User: How can a binder grip a surface where exposed strands mix charged and greasy side chains, beside a largely nonpolar loop? The target is a copper chaperone from Adhaeribacter radiodurans, possibly one domain of it.

Target: MKILKFKTNISTQEQIALITPILDQVEGISKWDIDPDSNDNILSVSGENLNPQKVENVIQKAGFKVEVLRILGIAGESL

Starting minibinder: SRNRRNSGLSREELIEELEELLDMAIREYLEEVRKNGGLAEEIRRDFMEFIEDLFEIYRRQGLSREEMERIFRRKFRAQ

This is the structural model for those sequences.
């Protein structure tokens, strides 16, 4: 299980509402959260077998900027 | 994931999700320590960082820190 953290430009409730159904459809996501009050509008995503590029791709396709900041894992092999 | 809806969950639903994720995370942690006992301190540090980030996700969704810590301690002791 991993937590991915992304820098985004998703900053308003309207933008969160737009991205919500898109993120809810990504297989492998157990929970996600966007903090629009953080400096970098941090998106946190938890789940099994997550692919950071897949998350980046769906956000970019929705018209937002995204950049992976860190990946937190418990199992030994990361990135 | 079992539930694809990320927002609009009741407090009870959030607790149930967190309990499931904590069960999985604790199991992974203990297995990793078993496999790589020479790295136990590093593995513990990464695990605690993962737990802190997971708690922050659920805190933003409405759970209290004290409640989540209580749930974690109960589940960790049960292992």
């Amino acid at each position: 299980m991993k937590i991915l953290k992304f820098k985004t430009n998703i900053s308003t409730q309207e933008q969160i509402a737009l991205i919500t159904p898109i993120l809810d459809q990504v297989e492998g996501i157990s929970k996600w959260d966007i903090d629009p009050d953080s400096n970098d509008n941090i998106l946190s995503v938890s789940g099994e077998n997550l692919n950071p590029q897949k998350v980046e791709n769906v956000i970019q396709k929705a018209g937002f900027k995204v950049e992976v900041l860190r990946i937190l894992g418990i199992a030994g092999e990361s990135l | 994931s079992r539930n694809r809806r990320n927002s609009g969950l009741s407090r009870e639903e959030l607790i149930e999700e967190l309990e499931e994720l904590l069960d999985m995370a604790i199991r992974e942690y203990l297995e990793e320590v078993r496999k790589n006992g020479g790295l136990a301190e590093e593995i513990r540090r990464d695990f605690m960082e993962f737990i802190e980030d997971l708690f922050e996700i659920y805190r933003r969704q409405g759970l209290s820190r004290e409640e989540m810590e209580r749930i974690f301690r109960r589940k960790f002791r049960a292992q």

Reply: It needs to cover the nonpolar patches while leaving polar groups with partners or water. Nothing here is measured in a lab: structures and effects alike are computed.

User: What do F47M, E49K and R60N do in the binder's second helix?

Reply: The calculation strongly disfavors them. Binder Phe47 originally touches target Ile74, while Glu49 forms a salt bridge with target Arg70, and Arg60 with target Asp33 and Asp35. The variant has no reliable placement, plausibly because one charge is reversed and another removed.

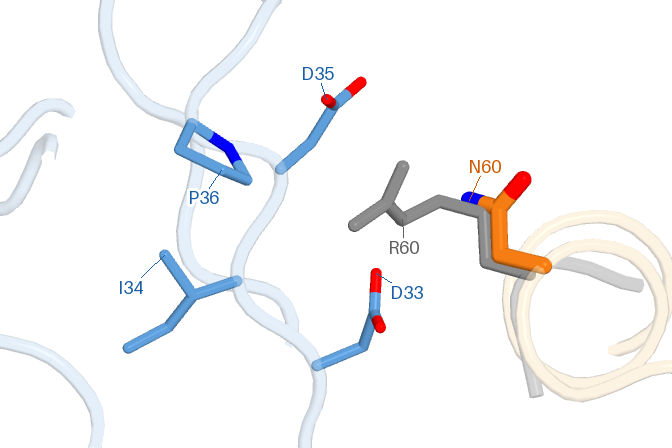
R60N is overlaid on the earlier pose near target Asp33 and Asp35, with the old side chain gray, the new one orange and target residues blue. In every panel, a dashed line is a polar contact in that particular model; the text follows the consensus of the predictions, so the two can differ.

User: And S7L, in the binder's opening loop?

Reply: It is expected to hurt badly. Binder Ser7 has no steady target contact, so the contacts don't explain why the model can no longer place the binder.

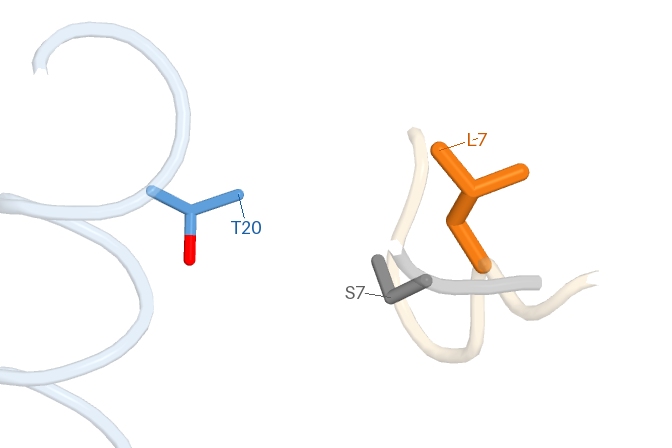
S7L is overlaid on the earlier pose near target Thr20.

User: What about S1D, D46M and F50Y?

Reply: They are strongly disfavored, leaving the pose uncertain. Binder Ser1 is free and Asp46 grazes target Gly73, but Phe50 nestles among target Met1, Lys2, Ile3, Leu72 and Ile74. A hydroxyl may suit that mostly greasy patch poorly, though this round cannot isolate it.

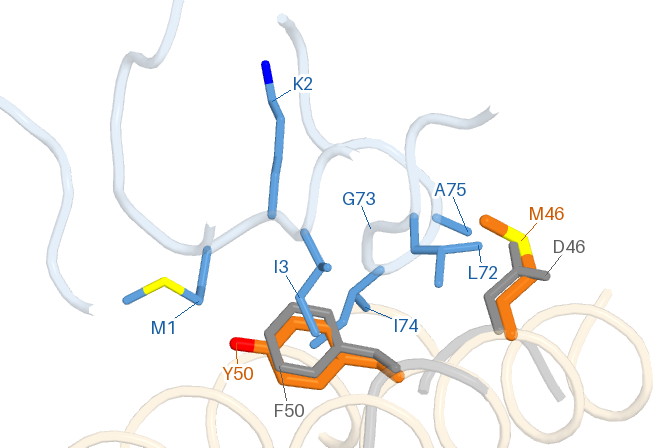
F50Y and D46M appear with target Met1, Ile3, Leu72 and Ile74.

User: How does L54I fare in the second helix?

Reply: The calculation disfavors it heavily. Binder Leu54 only brushes target Ile3 and Ser46, yet no dependable pose remains. Isoleucine's branching near the backbone might disturb the helix.

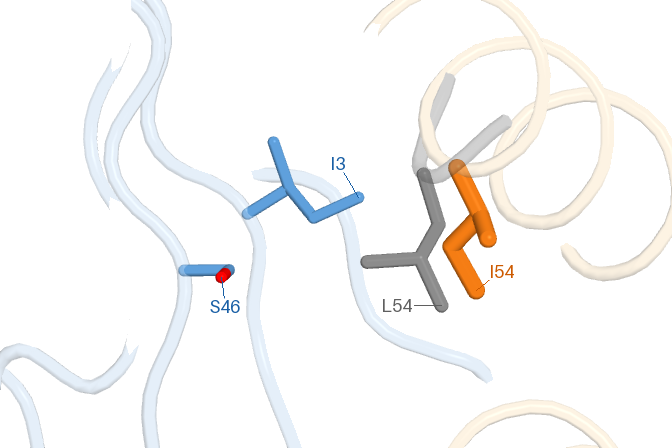
L54I appears with target Ile3 and Ser46.

User: And A25M, Y29W and E32I in the first helix?

Reply: They are expected to hurt. All three new side chains rest against target Ile74, previously just grazed by binder Ala25 and Tyr29, but binder Asn6 loses target Lys31. The added nonpolar contact apparently doesn't compensate.

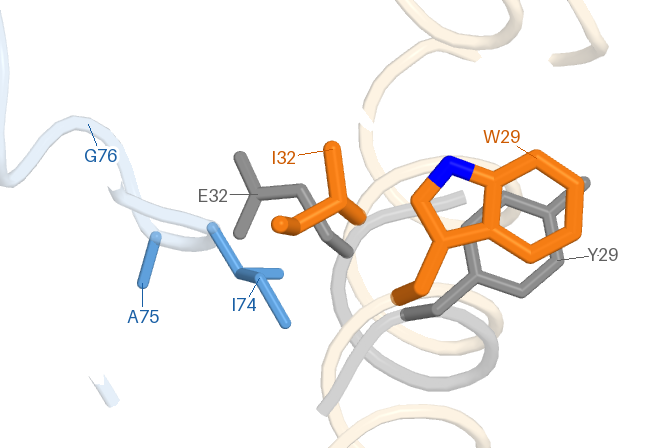
E32I and Y29W appear with target Ile74, Ala75 and Gly76.

User: What happens with D53G, Y58I and R60E?

Reply: This set is strongly disfavored, with no trustworthy pose. It removes binder Asp53's salt bridge to target Lys5 and Tyr58's ring from target Lys31. Glu60 would also face the target's two aspartates, probably repelling them.

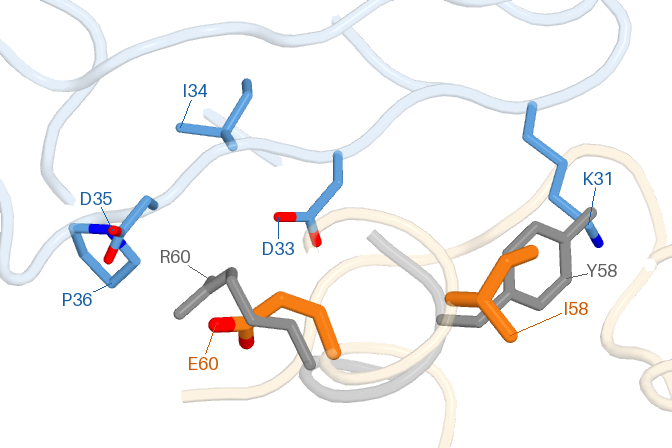
R60E and Y58I appear with target Lys31, Asp33 and Asp35.

User: What about L21Q in the first helix?

Reply: The calculation favors it, making this the current lead. Binder Leu21 touches only target Met1; glutamine keeps that, reaches target Ser30 and hydrogen-bonds to target Ser46. An amide seems to suit this polar border, although binder Gln61 loses its bond to target Trp32's backbone.

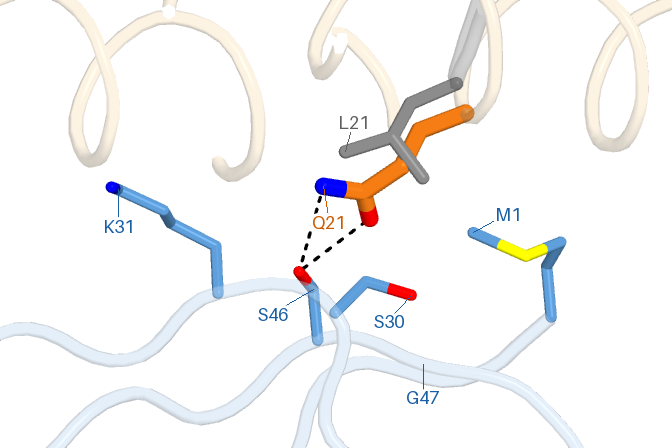
L21Q appears with target Met1, Ser30 and Ser46.

User: With Gln21 in the binder, what does D53F do?

Reply: It is expected to hurt greatly. Binder Asp53 touches target Ile3 and pairs with target Lys5. Phenylalanine cannot form that salt bridge, and in this sequence no clear pose emerges.

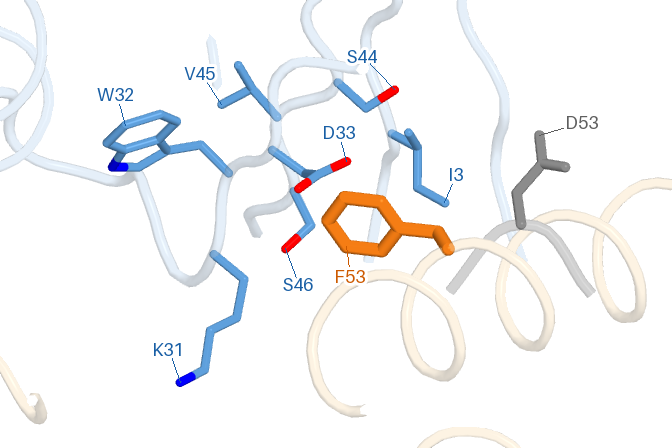
D53F appears with target Ile3, Asp33 and Ser44.

User: And I57T, further along the second helix?

Reply: That is strongly disfavored. Binder Ile57 lies against target Lys31 and Ser44, whereas threonine touches only target Asp33. The smaller, more polar side chain probably covers the strands less well.

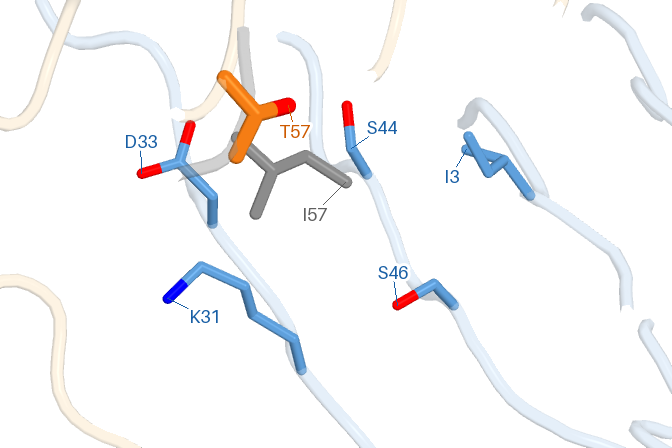
I57T appears with target Lys31, Asp33 and Ser44.

User: What if S7L, D46H and D53F come together?

Reply: The combination is expected to help and becomes the current lead. Binder Leu7 gains target Trp32, His46 reaches target Ala75 and Gly76, and Phe53 trades the salt bridge for packing against target Lys5, Arg70 and Leu72. Binder Phe47 adds a backbone hydrogen bond with target Ile74. Since S7L and D53F were each disfavored alone, context evidently matters, and no single mutation earns the credit.

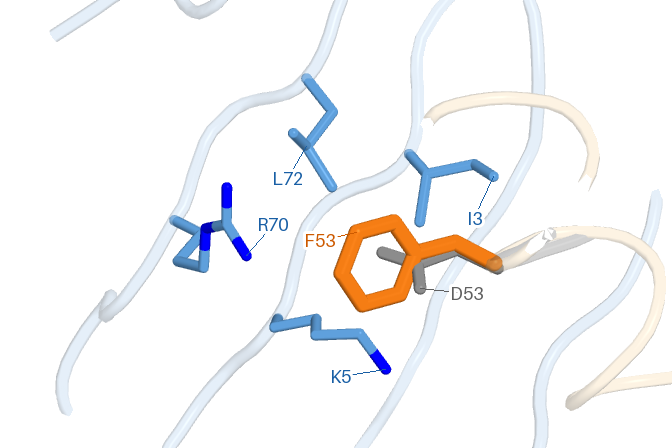
D53F appears with target Lys5, Arg70 and Leu72.

User: From there, how do E32I, E49F and F50L fare?

Reply: The calculation disfavors them. Binder position 32 shifts from target Ala75 to Ile74, Phe49 swaps the bridge to target Arg70 for contact with Leu72, and Leu50 misses target Lys2 and Ile74. Binder Phe47's backbone bond also disappears. Any of these could contribute.

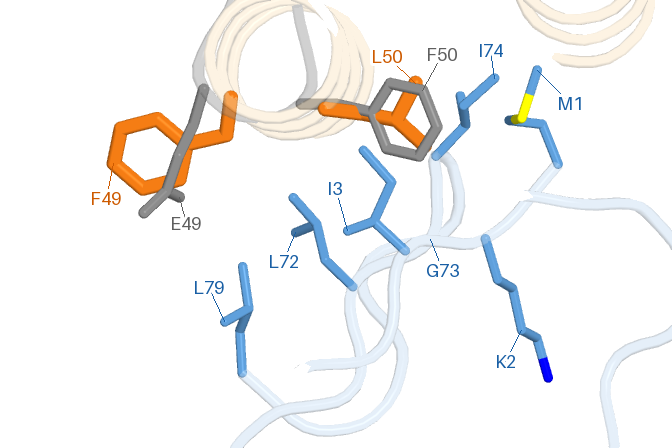
F50L and E49F appear with target Lys2, Leu72 and Ile74.

User: What about R5L in the opening loop?

Reply: It is expected to hurt severely, and the placement becomes unreliable. Binder Arg5 only skims target Asp24, so direct contact explains little, though charge attraction may matter.

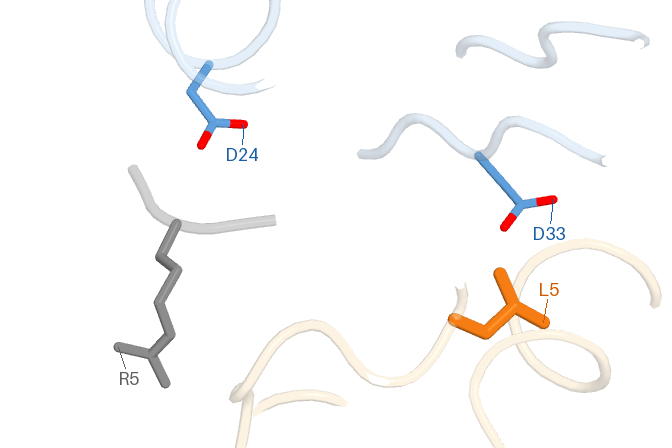
R5L is overlaid on the earlier pose near target Asp24 and Asp33.

User: And Y58A in the second helix?

Reply: The calculation weighs heavily against it, finding no convincing pose. Binder Tyr58 leans on target Lys31, and alanine is presumably too short to cover the lysine's hydrocarbon stem.

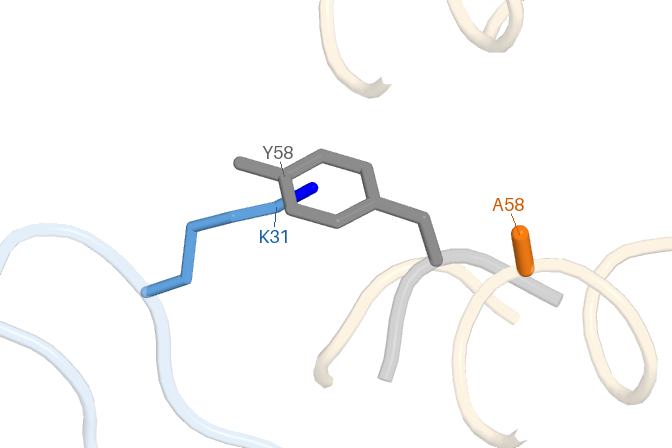
Y58A appears with target Lys31.

User: What does F53Q do?

Reply: It is strongly disfavored, with the binder's position left unresolved. Glutamine probably cannot replace the broad face that binder Phe53 offers target Lys5, Arg70 and Leu72 in the current lead.

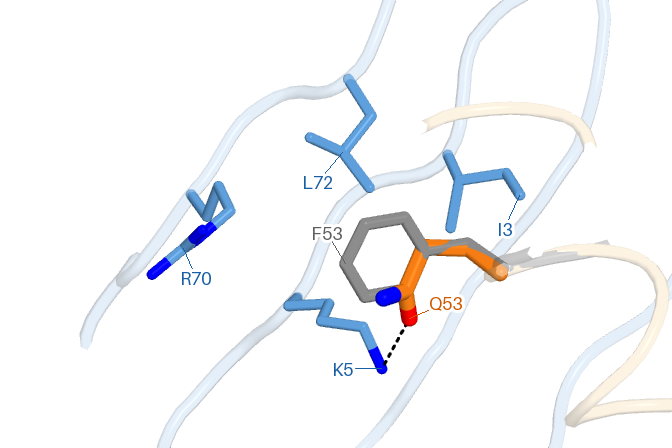
F53Q appears with target Lys5, Arg70 and Leu72.

User: How about E49T, F50L and F53L?

Reply: They are expected to hurt badly. The binder gives up its bridge to target Arg70 and both rings beside target Leu72. No firm pose survives, perhaps because the smaller side chains leave gaps.

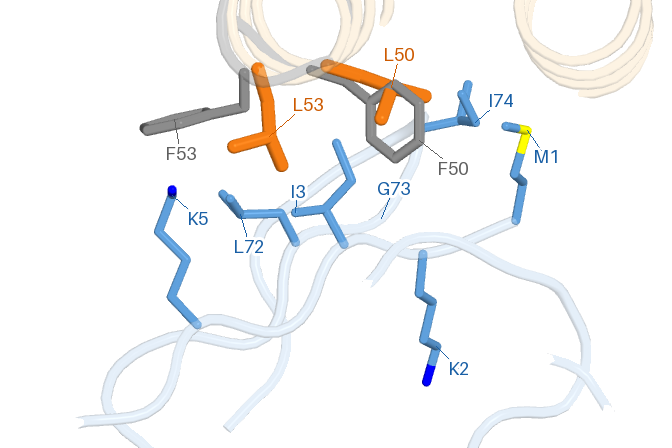
F50L and F53L are overlaid on the earlier pose near target Ile3, Lys5 and Leu72.

User: And Q61N, also in the second helix?

Reply: This mutation is strongly disfavored. In the current lead, binder Gln61 hydrogen-bonds to target Lys31 and Trp32's backbone. Asparagine holds no steady contact, and binder Leu7 loses target Trp32. Being one carbon shorter, the amide likely falls out of reach.

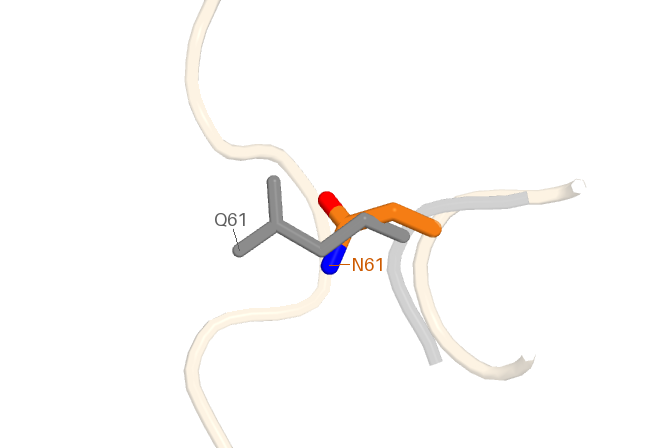
Q61N is shown with the old binder overlaid on the new pose and no target residue close enough to draw.

User: What about R4Q, L9A and R60L?

Reply: The calculation strongly disfavors them. Binder positions 4 and 9 lose glancing contacts with target Asp24 and Lys31. Leu60 still touches target Asp33 but forms neither the salt bridges nor the hydrogen bond to target Ile34's backbone. Binder Asn6 also loses its hydrogen bonds, so the cost may be shared.

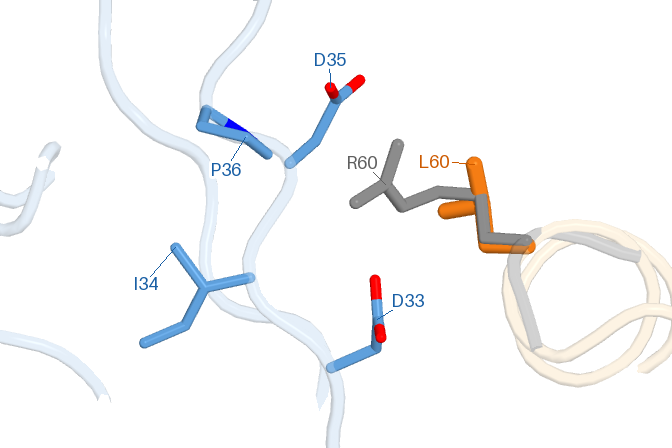
R60L appears with target Asp33, Ile34 and Asp35.

User: And L9I, M24T and E28Q?

Reply: They are expected to hurt greatly. Binder Ile9 still just brushes target Lys31, position 24 moves from target Glu48 to Met1, and Gln28 adds a hydrogen bond to target Glu48. However, binder Asn6 loses its bonds to target Lys31 and Trp32, which may outweigh the gain.

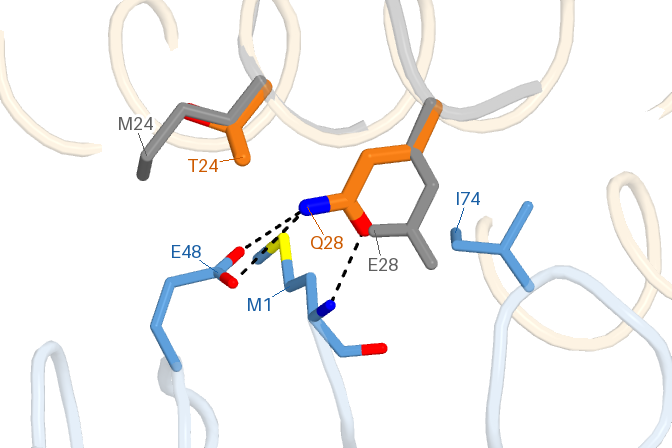
E28Q and M24T appear with target Met1, Glu48 and Ile74.

User: What do L7R, F53L and I57V do?

Reply: They are heavily disfavored, and the pose is indeterminate. A charge replaces the binder's leucine at target Trp32, while the side chains covering target Leu72 and Lys31 shrink. Weaker packing is a plausible cause.

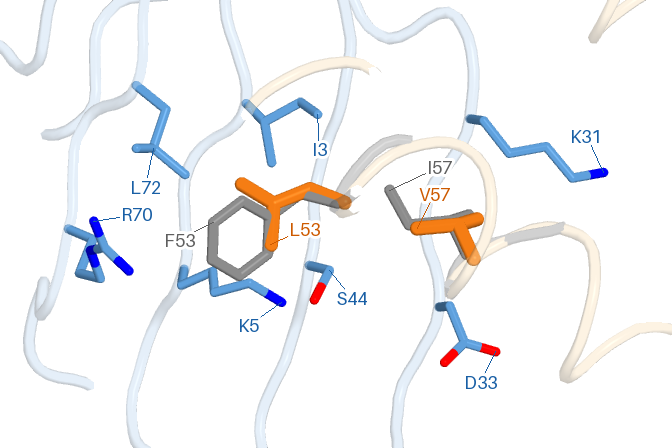
F53L and I57V are overlaid on the earlier pose near target Lys5, Lys31 and Leu72.

User: Which design comes out best overall?

Reply: The one carrying L21Q, S7L, D46H and D53F. The calculation favors it far above the start and predicts its interface confidently.

Its sequence: SRNRRNLGLSREELIEELEEQLDMAIREYLEEVRKNGGLAEEIRRHFMEFIEFLFEIYRRQGLSREEMERIFRRKFRAQ

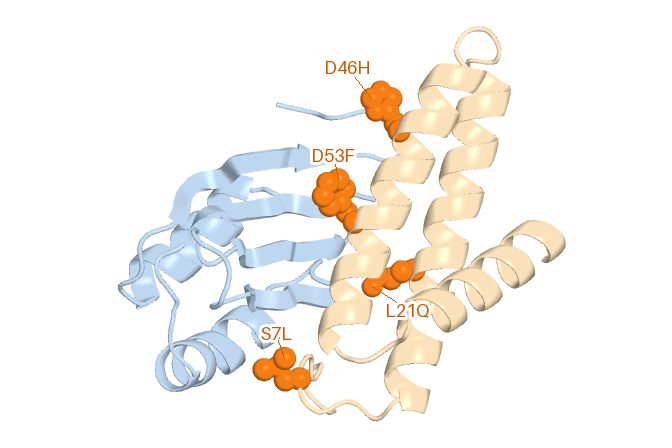
The whole final complex shows the target in pale blue, the binder in pale orange and the changed side chains as orange spheres.

User: So what does this target want from a binder?

Reply: The predictions favor large nonpolar side chains flanked by polar ones with enough reach. Binder Phe50 covers the patch around target Met1, Ile3, Leu72 and Ile74, while Ile57 and Tyr58 cover target Lys31. Phe53 is favored in the company of Leu7 and His46.

Around these, the favored binder offers Gln21 to target Ser46, Gln61 and Asn6 to target Lys31 and Trp32, Glu49 to target Arg70, and Arg60 to target Asp33 and Asp35. Support for Phe50, Glu49 and Arg60 comes from contacts and combined mutations only.

The predictions argue against shrinking binder positions 57, 58 or 61, dropping those charge pairs, or loosening Asn6's hold. Even lightly touching residues such as binder Arg5 and Leu54 are best retained, and extra nonpolar contact alone is not reliably expected to help.